The surface covered by this nanobody lay on bS18, a protein of the bacterial small ribosomal subunit. It combined a loop bearing exposed hydrophobic side chains with neighboring helical stretches rich in arginine. All the structures and binding changes described here came from a computational model, and none was observed in an experiment.

The target sequence was: MPVQRKRRIKLCPLCADGVREVDYKDVNRLRRFTSDRGKILPRRVTGVCAFHQRSLSRAIKRAREMALLPYVMQ

The starting nanobody was: QVKLEESGGGLVQAGGSLRLSCAASGRISSISTMGWFRQTPGKERELVAAIVIIIRFTHYADSVKGRFTISRDNAKSTVYLQMNSLKPEDTAVYYCAARDYETDSYYWGPGTQVTVSS

The predicted pose of the binder on its target:
């Protein structure tokens, strides 16, 4: 099937929420996509699409730089 | 490769409840998200509810929030839609859908009719 249905099919949780670029200041949202140890969760676990995985990764890294989220813990 | 089979549809009076089930079989290890869509004649399918299989994130259409609950079993092969406080506007064919995160492929069930009478 052509990819046009990706914009209409909202099984990615961030697509379903209408998110385009993930806001690095939305700490509650970002924490849902990190493990208990602070690692960015992979797409197989979170169900996000490739576009949103890239946006989420940027936002989490930015949030770490701004001390809004911890870096990975042991 | 992935087969989805819905059950639990039927006729119910307004204010009533139904529980839909969707059993996934086949090569399901890469299925990341499952959900329910509904369609009335002449309209496109619309998302009703979705669940991320591993971490159980859920999403609902505004029109069903507070009335419908999506869940899944511990084996991660069956997804449920509990539909409470049903309205005639909920009448539709309900389709189960699943997303494969590796191929970005979508799988669909054959659909189950839900009819809510006043």
């Amino acid at each position: 099937m052509p990819v046009q249905r990706k914009r209409r099919i909202k099984l990615c949780p961030l697509c379903a929420d209408g998110v385009r670029e993930v806001d690095y200041k939305d700490v509650n949202r970002l924490r849902r996509f990190t493990s208990d140890r602070g690692k960015i969760l992979p797409r197989r676990v979170t169900g996000v699409c490739a576009f949103h995985q890239r946006s989420l990764s940027r936002a989490i890294k930015r949030a770490r730089e701004m001390a809004l989220l911890p870096y990975v813990m042991q | 490769q992935v087969k989805l089979e819905e059950s639990g549809g039927g006729l119910v009076q307004a204010g009533g409840s139904l529980r839909l089930s969707c059993a996934a079989s086949g090569r399901i290890s890469s299925i990341s998200t499952m959900g329910w869509f509904r369609q009335t004649p002449g309209k496109e399918r619309e998302l009703v509810a979705a669940i991320v299989i591993i971490i159980r994130f859920t999403h609902y259409a505004d029109s069903v929030k507070g009335r419908f609950t999506i869940s899944r079993d511990n084996a991660k092969s069956t997804v449920y839609l509990q539909m409470n406080s049903l309205k005639p506007e909920d009448t539709a064919v309900y389709y189960c859908a699943a997303r494969d995160y590796e191929t970005d492929s979508y799988y669909w069930g054959p659909g189950t009719q839900v009819t809510v009478s006043s």

Residues are numbered sequentially along each chain, not by an antibody scheme. At the outset, the binder's framework and CDR3 lay against the target's I9 to L11 loop, while CDR2 reached across target P13, A16, R32 and R44 to T46. Each design was built on the current lead and compared with it, beginning with this starting sequence.

The first design carried A50Y in CDR2, and predicted binding was weaker. The binder's alanine had only grazed target L11. With tyrosine, the model could not place the nanobody reliably, so there were no contacts to explain the loss.

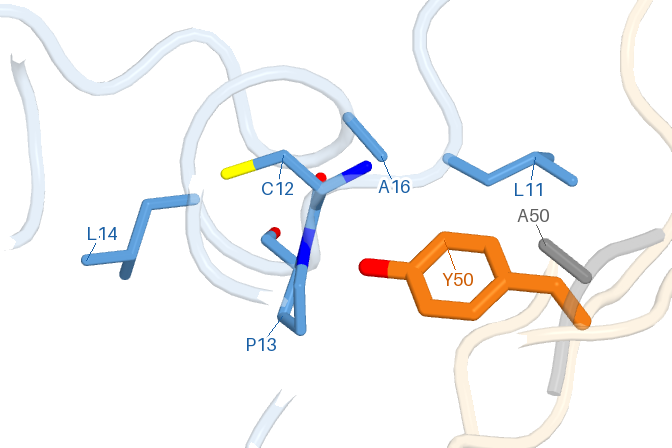
Binder mutation A50Y is shown near target L11, P13 and A16, with the old side chain gray, the new one orange and target residues blue. Throughout, dashed lines are the polar contacts of just the one model drawn; a bond that most other predictions lack is treated as absent in the text.

With T33L in CDR1, the modelled interaction got weaker. The binder's threonine had rested against target L11, and the leucine version found no dependable pose. Leucine is longer and branches farther from the backbone, so its shape may have fitted poorly.

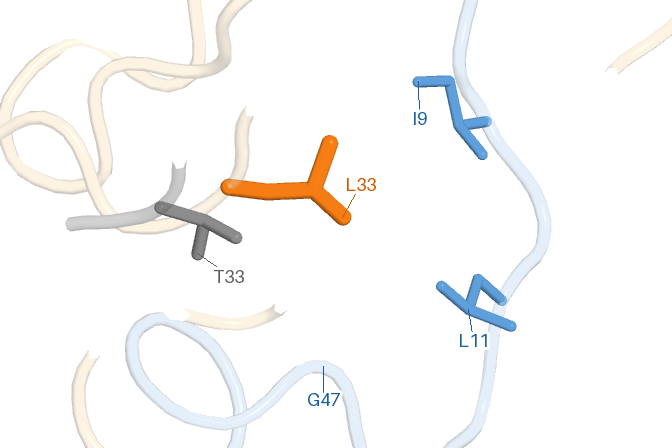
Binder mutation T33L is shown with target I9, L11 and G47.

Next came Y101R in CDR3, which was computed to be strongly unfavorable. The binder's tyrosine had lain against target R44, and without it the complex became uncertain. An aromatic ring can stack on arginine, whereas another positive charge would plausibly be repelled.

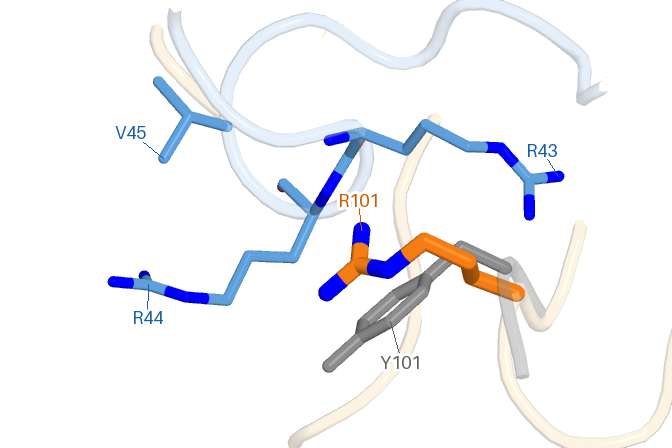
Binder mutation Y101R is laid onto the earlier design's pose, beside target R43, R44 and V45.

For S32T/F57Q/A98S, spread over all three CDRs, predicted binding was greatly reduced. Binder F57 had covered target P13, R32 and F33, while the other two positions made only glancing contact. Losing the ring might have mattered, but with no trustworthy pose and no separate tests, the cause stayed open.

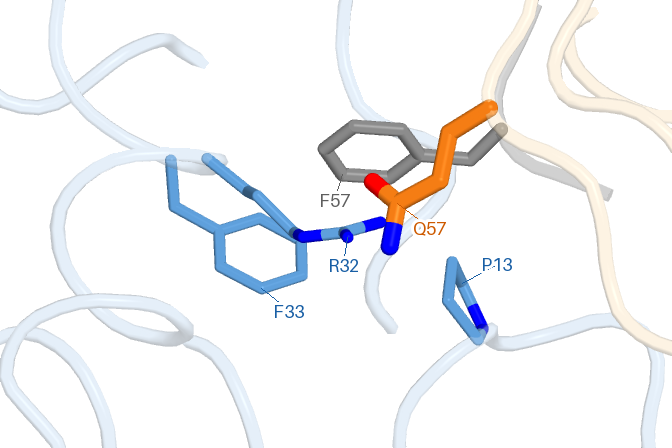
Binder mutation F57Q is shown with target P13, R32 and F33.

R99S, in CDR3, made the modelled interaction stronger. The binder's arginine had packed against target L11 and C49, but it also held a positive charge close to target R43. Serine kept the L11 contact, and relief of that repulsion probably outweighed the lost packing. This design became the current lead.

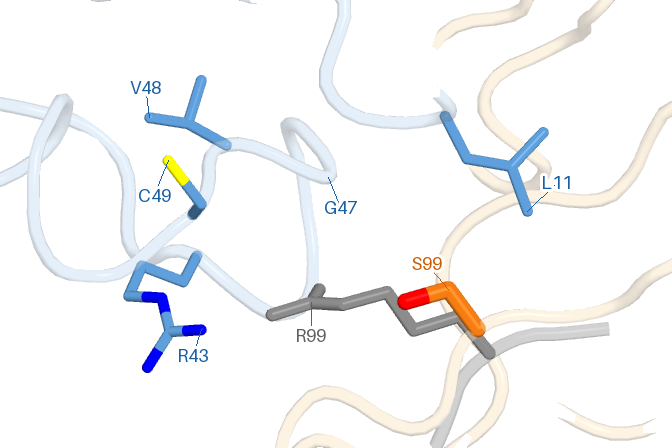
Binder mutation R99S is shown with target L11, R43 and C49.

T33I/V52M/S99T followed, and predicted binding was much weaker. Binder T33 and S99 had both touched target L11, and binder V52 had sat against target P13, T46 and G47. All three replacements were larger, so crowding was possible, though the model offered no reliable arrangement in which to check.

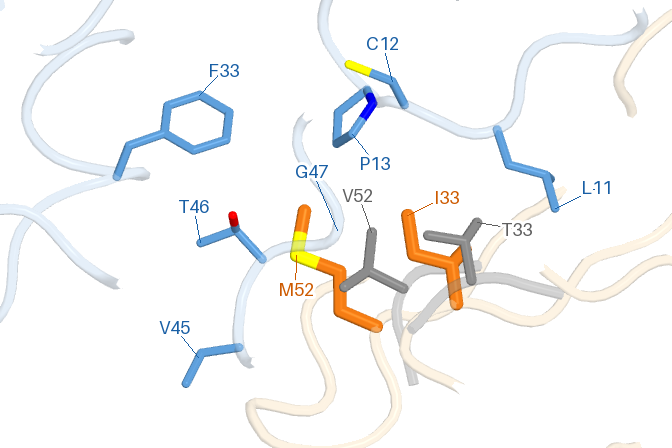
Binder mutations V52M and T33I are shown with target L11, P13, T46 and G47.

A50Y, now on the R99S background, was computed to be unfavorable. Where alanine had brushed target L11, tyrosine reached target P13 and A16 and hydrogen-bonded to the P13 backbone. Binder Y106 also picked up target K10, but left L11. Meanwhile binder H59 lost its hydrogen bond to the target's A16 backbone, and binder F57 left target F33. The ring apparently won its contacts at its neighbors' expense.

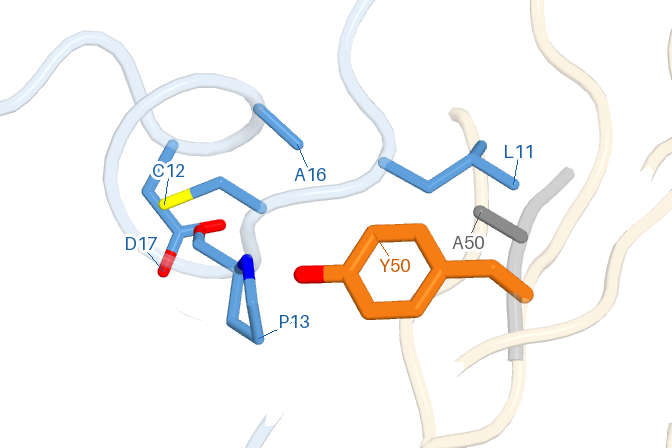
Binder mutation A50Y is shown with target L11, P13, A16 and D17.

With T33I alone, predicted binding was reduced. Isoleucine kept threonine's contact with target L11 and added G47, and binder H59 gained packing against target D17. Binder S99 slipped off L11, but the contacts did not clearly account for the result.

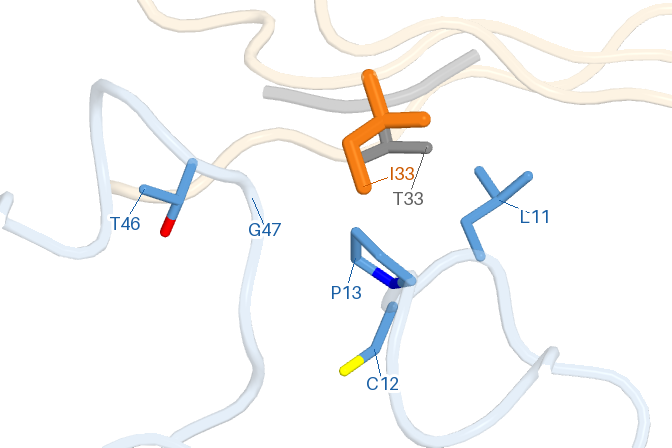
Binder mutation T33I is shown with target L11, P13 and G47.

Y106T, in CDR3, left predicted binding essentially unchanged. The binder's tyrosine had leaned on target I9 and L11, while threonine made no lasting contact. The ring therefore seemed to contribute little overall, and the current lead kept only R99S.

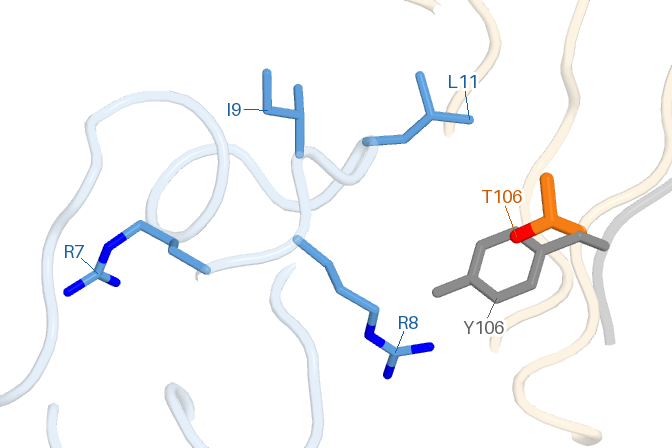
Binder mutation Y106T is shown with target R8, I9 and L11.

Under I54A/S105E/Y106T, the modelled interaction got much weaker. Binder I54 had packed against target R44 and V45, and binder S105 had no stable partner. The variant could not be positioned with confidence. Since Y106T alone had made little difference, suspicion fell on the lost isoleucine, the added glutamate or the combination.

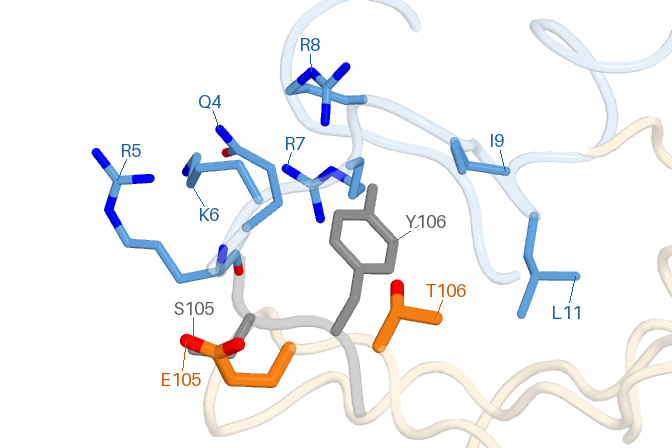
Binder mutations Y106T and S105E are shown with target R7, R8, I9 and L11.

Then came T33I/I55T/Y106T, and predicted binding was greatly improved. Binder I33 now spread from target L11 to C12, P13 and G47. In CDR2, position 55 gave up its packing on target V45 and T46 for a faint touch of V45, and binder T106 only skimmed the target's loop. Elsewhere, binder S32, L47 and H59 gained packing on target R44, A16 and D17 respectively, while binder V52, F57 and S99 each lost some packing.

Smaller side chains may have let the nanobody settle differently, making better use of I33. But I55T was never tested alone, so the gain belonged to the set. All three mutations joined R99S in the current lead.

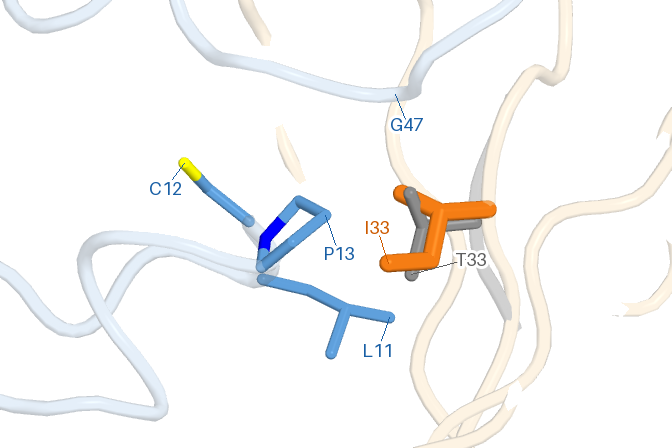
Binder mutation T33I is shown with target L11, C12, P13 and G47.

I33T/S99E/T106D was computed to be highly unfavorable. Binder D106 formed salt bridges with target R8 and K10, but position 33 shrank back to touching only target L11, and position 99 lost the hydrogen bond that serine now made to the L11 backbone. Binder I54 and H59 lost contacts too. Charge pairing at the edge apparently could not make up for a poorer central fit.

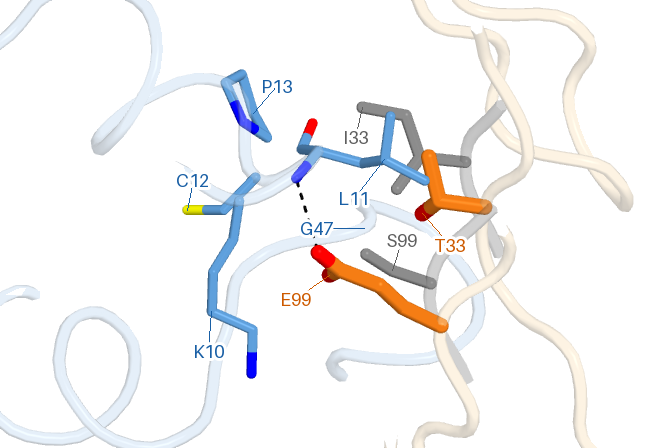
Binder mutations I33T and S99E are shown with target K10, L11, C12, P13 and G47.

When A50Y was made on this lead, predicted binding was stronger. In place of alanine's slight touch on target L11, tyrosine packed against L11, P13 and A16 and hydrogen-bonded to target R32. Binder H59 lost its hold on target A16 and D17, but binder A97 gained target L11, and binder D104 gained a backbone hydrogen bond to target K10. The same mutation had been unfavorable twice before, so the intervening changes had presumably given the ring a better seat. It was carried into the current lead.

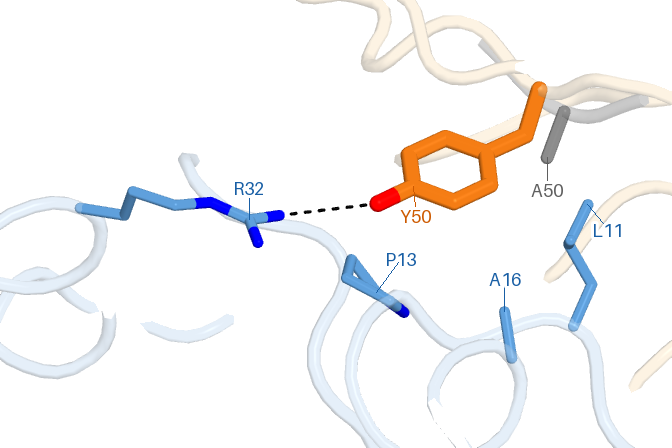
Binder mutation A50Y is shown with target L11, P13, A16 and R32.

With Y50D, predicted binding was sharply reduced. Aspartate hardly reached target L11 and kept neither the ring's packing nor its bond to target R32. Binder I33, I54 and S99 also lost interactions. A short, charged side chain seemed a poor match for this largely nonpolar patch, even with an arginine nearby.

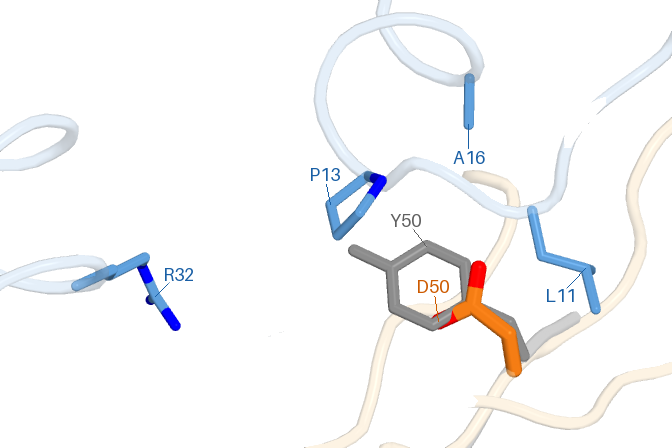
Binder mutation Y50D is shown with target L11, P13, A16 and R32.

S32Y/I33L/G35D, all in CDR1, made the modelled interaction far weaker. Binder S32 had touched target R44, I33 had nestled between the target's loop and G47, and G35 had just brushed target L11. No credible pose emerged. Extra bulk, altered branching or a charge beside L11 could each have contributed.

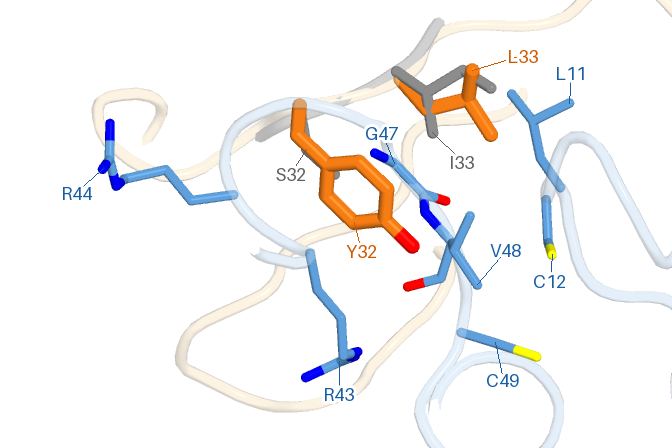
Binder mutations I33L and S32Y are laid onto the earlier design's pose, beside target L11, C12, R44 and G47.

For D104L in CDR3, predicted binding was weaker. The binder's aspartate had formed salt bridges with target K10 and R43, along with hydrogen bonds involving K10 and the backbone of the target's own A50. Leucine only grazed target R43 and A50. It has no charge and its side chain cannot hydrogen-bond, which likely explained the loss.

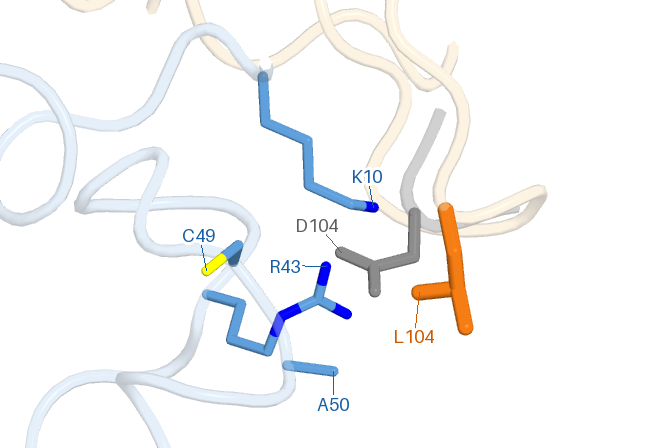
Binder mutation D104L is shown with target K10, R43, C49 and A50.

The best design overall was therefore T33I/A50Y/I55T/R99S/Y106T. Its predicted binding was much stronger than that of the starting nanobody, and its interface was modelled with confidence.

Its sequence was: QVKLEESGGGLVQAGGSLRLSCAASGRISSISIMGWFRQTPGKERELVAYIVIITRFTHYADSVKGRFTISRDNAKSTVYLQMNSLKPEDTAVYYCAASDYETDSTYWGPGTQVTVSS

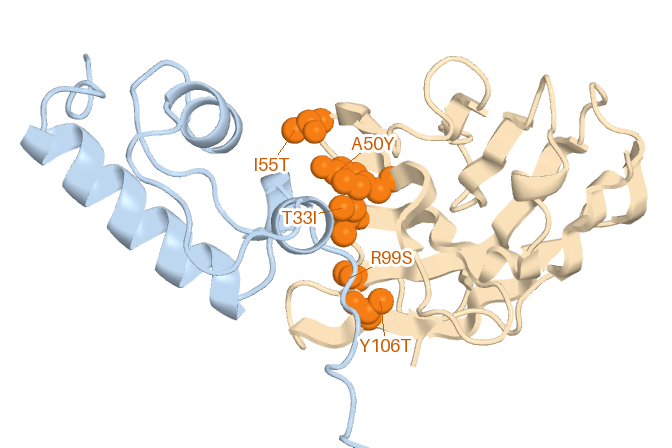
The whole final complex is shown with the target pale blue, the binder pale orange and the side chains that differ from the start as orange spheres.

Taken together, the predictions favored close, nonpolar packing around target L11 and P13. Binder I33 and Y50 supplied it, though each paid off only in the company of other changes, in a background that included threonines at 55 and 106. Binder F37 and W108 covered target I9, while V52, I54 and F57 held target T46, R44 and V45, and R32, although those binder positions were never tested singly.

Around the target's positive charges, the predictions favored a small, neutral serine at binder position 99, an aromatic ring at 101 against target R43 and R44, and an aspartate at 104 pairing with target K10 and R43. They argued against arginine at 99 or 101, leucine at 33 or 104, and aspartate at 50. Negative charge was no general remedy for this basic surface, and each side chain had to fit alongside its neighbors.